# Reading the interface between a minibinder and cysteine dioxygenase

The surface in question belongs to a cysteine dioxygenase from Salibacter. It is mostly a patch of strands, with a short helical stretch and loops at its margins, and it mixes tyrosines with charged side chains. A 63-residue minibinder covers it with one strand and one helix. Every structure here is computed, and every verdict on binding comes from a prediction rather than a measurement.

Target sequence: MAKINNLKDLVKELERGPVYDTYGSILKNIDIDIKECEPYCTWNDDRHTRNRIFRNGGFELMLTCIKPGQATAIHNYGHQQGWAYIIQGELTEVKYSGGESTGDVAEVYRNKLKKGEMTYINDYEGMHQFVNESDKPVIALHLFVEPFEYWKAFNTESGAFEDVKSVYDSDHTAEFES

Starting binder: GRLVYENDDFIAYLDDDDILVMRSKRDPDRVVRLQPAPLSNGELSDEQLAILIRSARHQLRYV

Predicted starting complex, target first:
Amino acid sequence: MAKINNLKDLVKELERGPVYDTYGSILKNIDIDIKECEPYCTWNDDRHTRNRIFRNGGFELMLTCIKPGQATAIHNYGHQQGWAYIIQGELTEVKYSGGESTGDVAEVYRNKLKKGEMTYINDYEGMHQFVNESDKPVIALHLFVEPFEYWKAFNTESGAFEDVKSVYDSDHTAEFES
Amino acid sequence: GRLVYENDDFIAYLDDDDILVMRSKRDPDRVVRLQPAPLSNGELSDEQLAILIRSARHQLRYV
Repeated sequence: MAKINNLKDLVKELERGPVYDTYGSILKNIDIDIKECEPYCTWNDDRHTRNRIFRNGGFELMLTCIKPGQATAIHNYGHQQGWAYIIQGELTEVKYSGGESTGDVAEVYRNKLKKGEMTYINDYEGMHQFVNESDKPVIALHLFVEPFEYWKAFNTESGAFEDVKSVYDSDHTAEFES
Repeated sequence: GRLVYENDDFIAYLDDDDILVMRSKRDPDRVVRLQPAPLSNGELSDEQLAILIRSARHQLRYV
């Protein structure tokens, strides 16, 4: 199978759907240069950014741009499944046990992901966080299946769970529509 | 390291640093490495190990 080397072709393959068993199999077949992603990246000194590439009723594809020391919230995926694939840099996935039903979260493990590696995420077992523990910027490509707009985040200062609406720093969906 | 999980498709060890390393038997280049959160006494609990094994298996299954 030929490698997918640009975002337009990736969106087209995702629109066709998986050939074998999961959307993750499509992501295993990408070889996308950072130059393909840079036009869609935004960067913020105070927090990571979320840059939507394309969304339809079946999936959402986005880029996160994460400077050294930045982290996502500790959050679930709203009963969805998803994948994160590293375009540039090294990103740490932190897995937590617990959630709203238990009233707290506890770190269980860390999974370091390098360029070209990916991780699978679902909400049946705890919560997740991505952290850039390195000294270099990270660009990660995220795929969400059957996306919702709301999810739960754990606020470490208050100890409370919050409903959070997905917010994007940029949205390029119109550019990727055929 | 210490063998902690095996089935027809996957095998997993705790290495000398207590990192869980699970490999695909059919494709040994497919490997998942999960670093457990440290406990105050340095020991990996049975519950934590079970979560690591399930998570690594899910990663190899869906990635």

The binder's fourth strand and the following loop pair with the target backbone at Val108 and Arg110. Its helix runs past target Tyr109 toward Tyr120. Each variant is made from the running best, initially this starting design, and compared with it.

## The paired strand and the helix beside it

What does arginine in place of Gln35, on the binder's strand, do? The ranking hardly moves. Both residues hydrogen-bond to target Arg110 backbone to backbone, a link that needs no particular side chain.

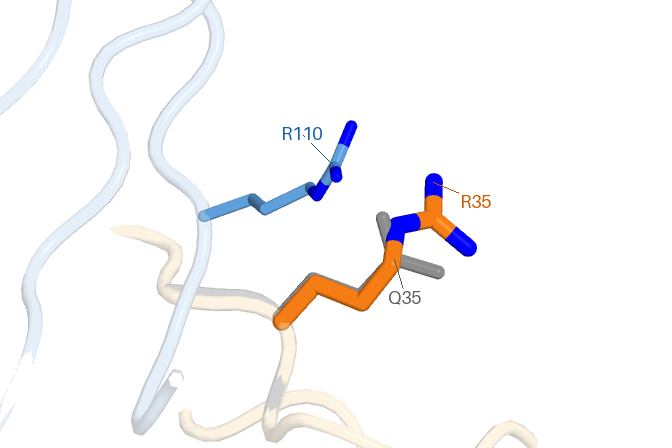
Arginine in place of Gln35 beside target Arg110, with the old side chain gray, the new one orange and target residues blue. In every panel, a dashed line is a polar contact in that particular model; the text counts only contacts that most of the models share.

What about asparagine in place of Gln35, with histidine in place of Leu52 and glutamate in place of Arg54 on the helix? This variant ranks far worse, and no reliable complex emerges. Leu52 had rested against target Tyr109, and Arg54 had formed a salt bridge with target Glu125. A more polar residue at 52 or a repelling charge at 54 could be responsible.

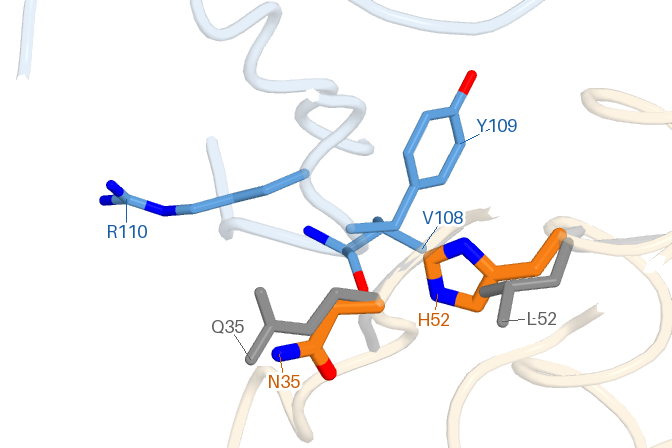
Histidine at 52 and asparagine at 35, laid onto the earlier design's pose, with target Val108, Tyr109 and Arg110.

How does the binder fare with tyrosine in place of Leu34 on the strand and asparagine in place of Gln59 on the helix? It comes out ahead in the prediction and becomes the running best. Tyr34 lies against target Tyr109 and Asn111, as leucine did, perhaps offering a broader surface. The shorter Asn59 gives up some packing but still hydrogen-bonds to target Thr119 and the Tyr120 backbone. Neither edit can be credited separately.

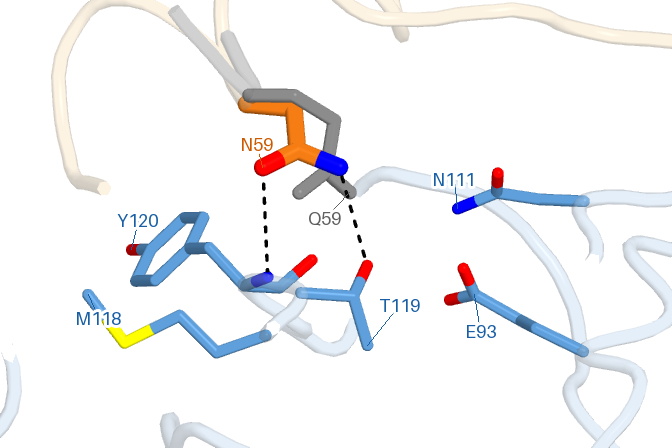
Asparagine in place of Gln59, with target Glu93, Asn111, Met118, Thr119 and Tyr120.

## Along the helix

What follows from glutamate in place of Gln35 and proline in place of Tyr62, near the binder's tail? The pair is predicted to be harmful. Glu35 keeps the backbone pairing, but Pro62 only grazes target Asp21, whereas tyrosine lay against target Thr22 and Tyr120 and made a backbone hydrogen bond to Trp83. Binder Val63 also lets go of target Met118 and Thr119. These losses apparently outweigh gains elsewhere, including a salt bridge from binder Asp27 to target Lys28.

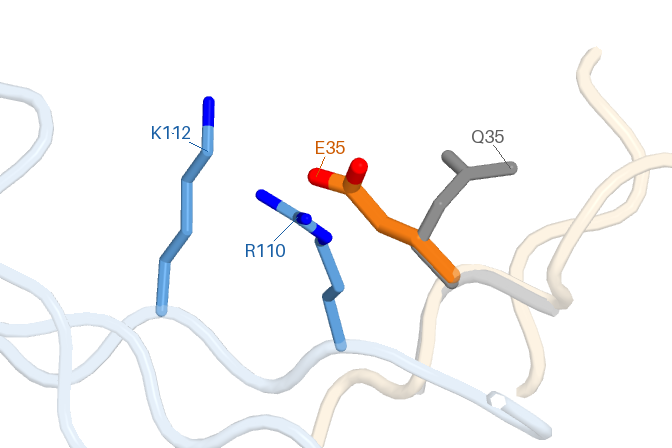
Glutamate in place of Gln35, with target Arg110 and Lys112.

And lysine in place of Pro36 on the strand, tyrosine in place of Arg54 and phenylalanine in place of Tyr62? The variant falls far behind in the prediction, with no dependable placement on the target. Pro36 made little contact but may shape the strand, while tyrosine at 54 cannot form a salt bridge with target Glu125. Phenylalanine keeps the ring at 62 without its hydroxyl. Any of these could matter.

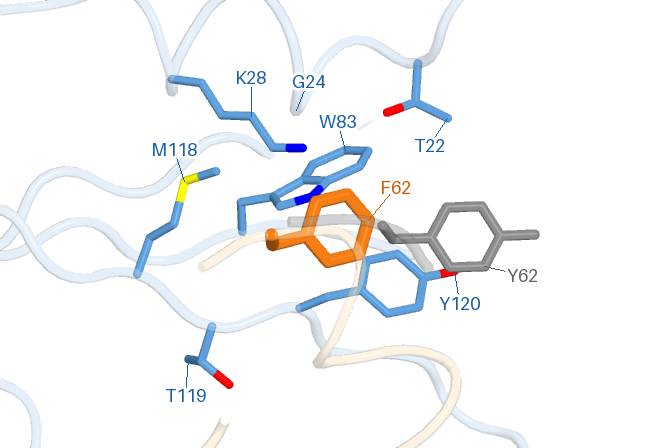
Phenylalanine at 62, laid onto the earlier design's pose, with target Thr22, Gly24, Lys28, Trp83, Met118, Thr119 and Tyr120.

What happens with aspartate in place of Ser55, midway along the helix? It ranks better and is carried forward. Serine simply touched target Tyr109 in the running best; aspartate also hydrogen-bonds to it and forms a salt bridge with target Lys95. A carboxylate seems well matched to this hydroxyl and positive charge, even though binder Arg54 now sits near the like-charged Lys95.

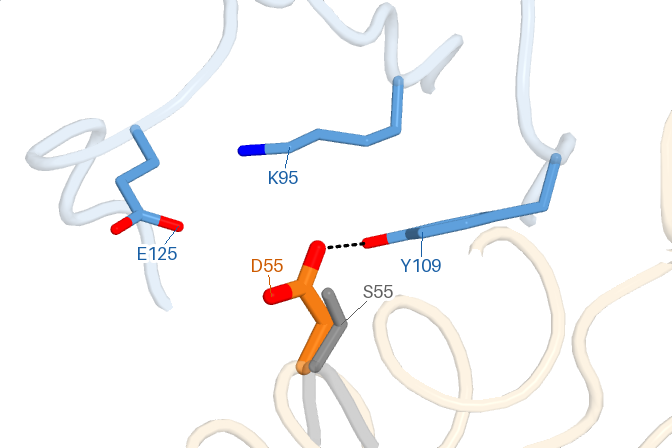
Aspartate in place of Ser55, with target Lys95, Tyr109 and Glu125.

How do glutamate in place of Arg33 on the strand, valine in place of Ile51 and tyrosine in place of His58 on the helix play out? Together they rank worse. Position 33 remains peripheral, Val51 still meets target Val108, and Tyr58 adds target Tyr124 to the existing Tyr120 contact. These contacts do not explain the decline.

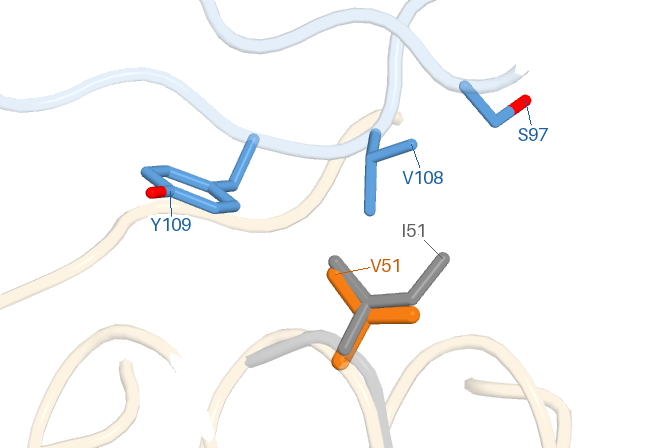
Valine in place of Ile51, with target Ser97, Val108 and Tyr109.

## The strand, its loop and the tail

What comes of phenylalanine in place of Ala37, in the loop after the strand, and alanine in place of the terminal Val63? The prediction puts this variant behind. Phe37 retains the backbone bond to target Val108 but no longer nestles against that residue. Ala63 loses valine's packing with target Met118, Thr119 and Tyr120, and binder Tyr62 slips off Tyr120. Either site could account for the drop.

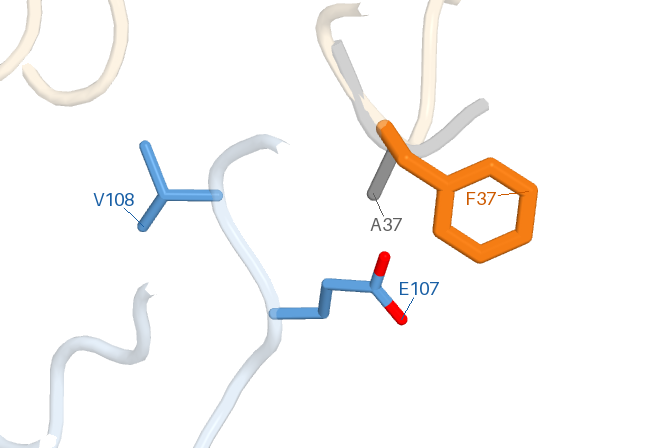
Phenylalanine in place of Ala37, with target Glu107 and Val108.

What does glutamate in place of Gln35 do alone? It is predicted to be harmless, though no improvement. The backbone bond to target Arg110 persists and no salt bridge appears. This points to Pro62 as the likelier culprit when the two were combined.

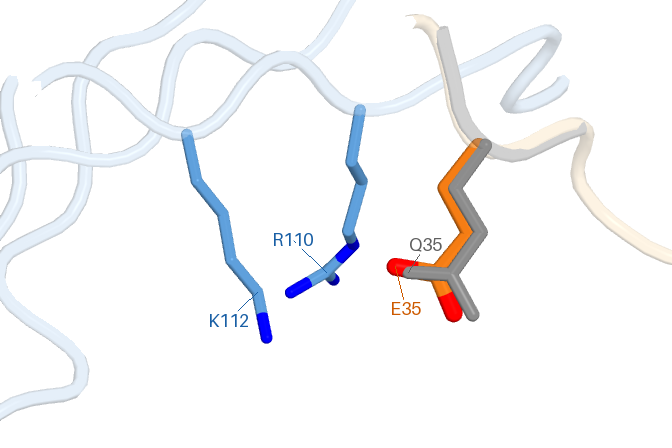
Glutamate in place of Gln35, beside target Arg110 and Lys112.

What about lysine in place of Tyr34 and asparagine in place of Asp55? They rank far worse, leaving the binding arrangement uncertain. Both positions had contacted target Tyr109. Lysine puts a charge where a ring lay, and neutral asparagine cannot form a salt bridge with target Lys95, so either may contribute.

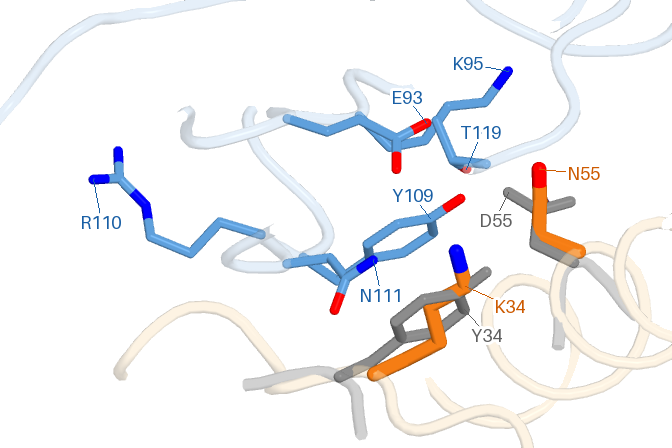
Lysine at 34 and asparagine at 55, with target Glu93, Lys95, Tyr109, Arg110, Asn111 and Thr119.

Where do lysine in place of Gln48, early in the helix, asparagine in place of Tyr62 and alanine in place of Val63 leave the binder? It ranks about level, so the running best stands. Lys48 leans on target Val108 instead of hydrogen-bonding to its backbone. Asn62 preserves the links to target Trp83 and Tyr120, while Ala63 touches only Met118. In this combination, at least, the tail manages with smaller side chains.

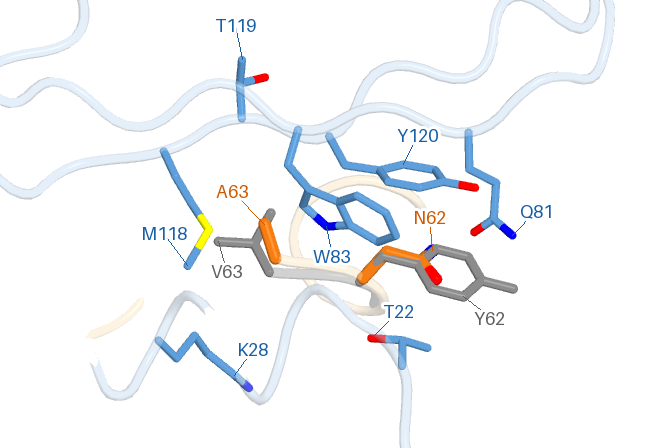
Asparagine at 62 and alanine at 63, with target Thr22, Lys28, Gln81, Trp83, Met118, Thr119 and Tyr120.

What is the effect of valine in place of Tyr34, tyrosine in place of Ala37 and serine in place of Val63? The predicted harm is large. Val34 no longer reaches target Asn111, and Ser63 loses target Thr119 and Tyr120. Tyr37 trades packing against target Val108 for Tyr109 and Arg110, and binder Gln48 loses its hydrogen bond to Val108, hinting that the ring disturbs the local fit.

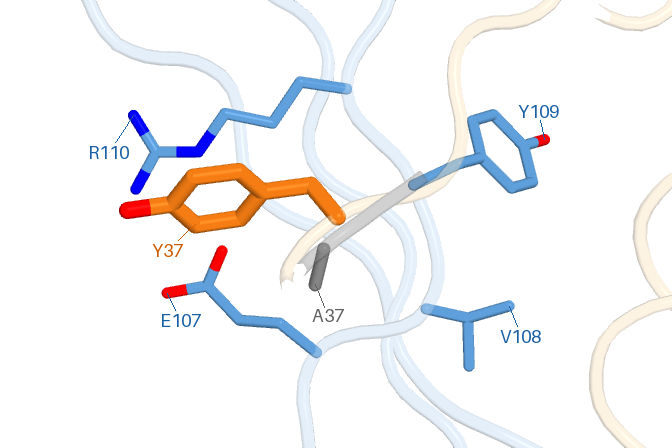
Tyrosine in place of Ala37, with target Glu107, Val108, Tyr109 and Arg110.

And leucine in place of Ala37, by itself? It ranks far worse. The backbone bond to target Val108 survives, but the side chain meets target Arg110 instead of Glu107 and Val108. All three larger residues tried here lose the packing against Val108, suggesting that alanine fits because it is small.

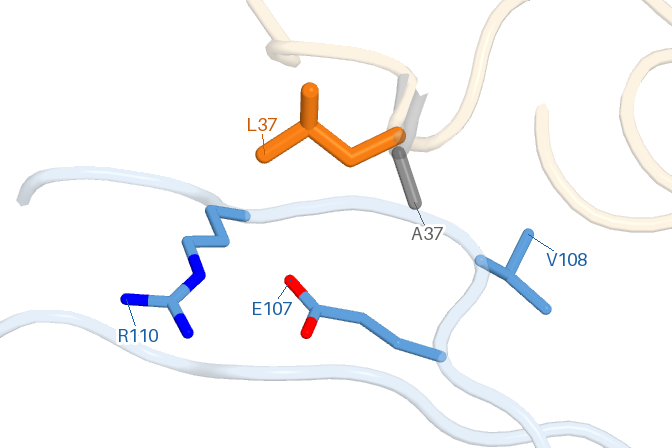
Leucine in place of Ala37, with target Glu107, Val108 and Arg110.

## The strand and the helix's aromatic neighbors

How does the binder respond to alanine in place of Gln35, histidine in place of Leu52 and phenylalanine in place of Tyr62? It comes out far behind in the prediction, without a credible docked structure. Position 35 has tolerated other edits, so suspicion falls on losing leucine beside target Tyr109 or tyrosine beside target Tyr120. His52 and Phe62 each appeared in another poorly ranked variant, but neither is tested alone.

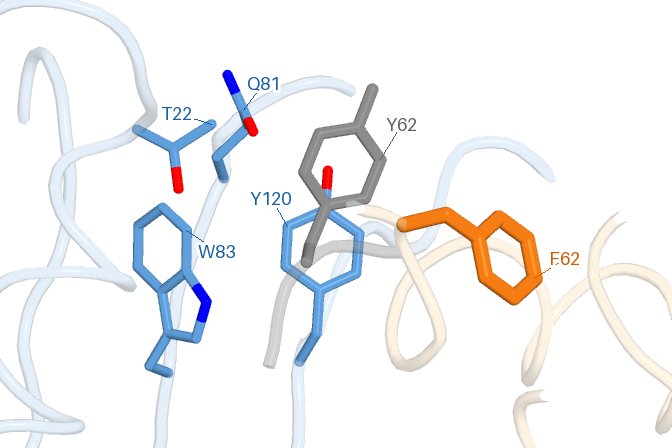
Phenylalanine at 62, laid onto the earlier design's pose, with target Thr22, Gln81, Trp83 and Tyr120.

What about glutamate in place of Gln35, with tryptophan in place of His58 and proline in place of Arg61 late in the helix? This variant ranks better and becomes the running best. Glu35 now also rests against target Arg110, and the broad Trp58 ring spans target Tyr120 and Asn122. Arg61 had no steady contact, whereas the Pro61 backbone hydrogen-bonds to target Lys28, a bond that binder Val63 loses. Asp55 also loses its salt bridge to target Lys95. Since Glu35 alone changed little, the helix edits probably contribute, but their shares are unknown.

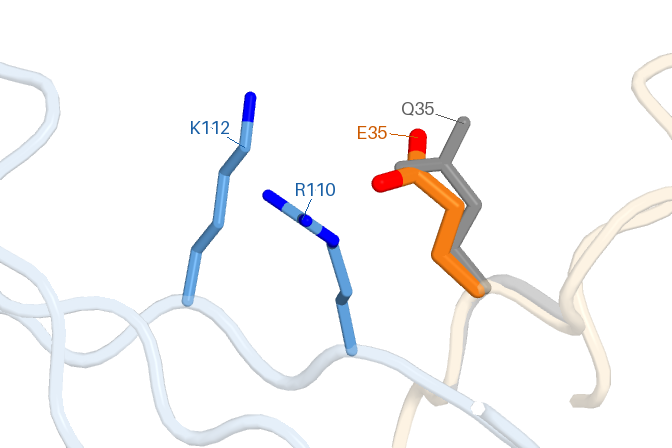
Glutamate in place of Gln35, shown with target Arg110 and Lys112.

## What this surface asks of a binder

That last variant is the best overall, ranking far better than the start with a confidently predicted interface. It carries Tyr34, Glu35, Asp55, Trp58, Asn59 and Pro61.

Final binder: GRLVYENDDFIAYLDDDDILVMRSKRDPDRVVRYEPAPLSNGELSDEQLAILIRDARWNLPYV

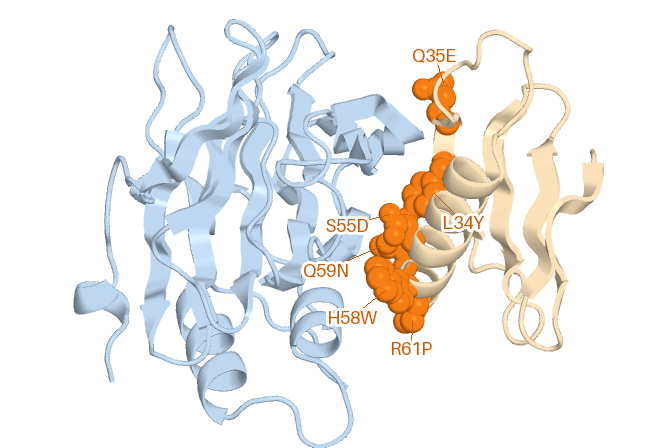
The whole final complex, target pale blue and binder pale orange, with side chains that differ from the start as orange spheres.

The predictions favor backbone pairing from binder positions 35 and 37 to target Arg110 and Val108. Position 35 accepts glutamine, arginine or glutamate, while 37 does best as alanine. Around target Tyr109 they favor tyrosine at 34, leucine at 52 and aspartate at 55, the only edit shown to help alone. The best design also keeps Ile51 against target Val108 and Arg54 paired with target Glu125.

Near target Tyr120, the favored combination is a large ring at 58, a short hydrogen-bonding amide at 59, proline at 61 and tyrosine at 62, though asparagine there is tolerated in one variant.

The clearest thing to avoid is bulk at 37. The predictions also disfavor lysine or valine at 34, histidine at 52, loss of arginine at 54, and proline or phenylalanine at 62, although those warnings all come from combined edits.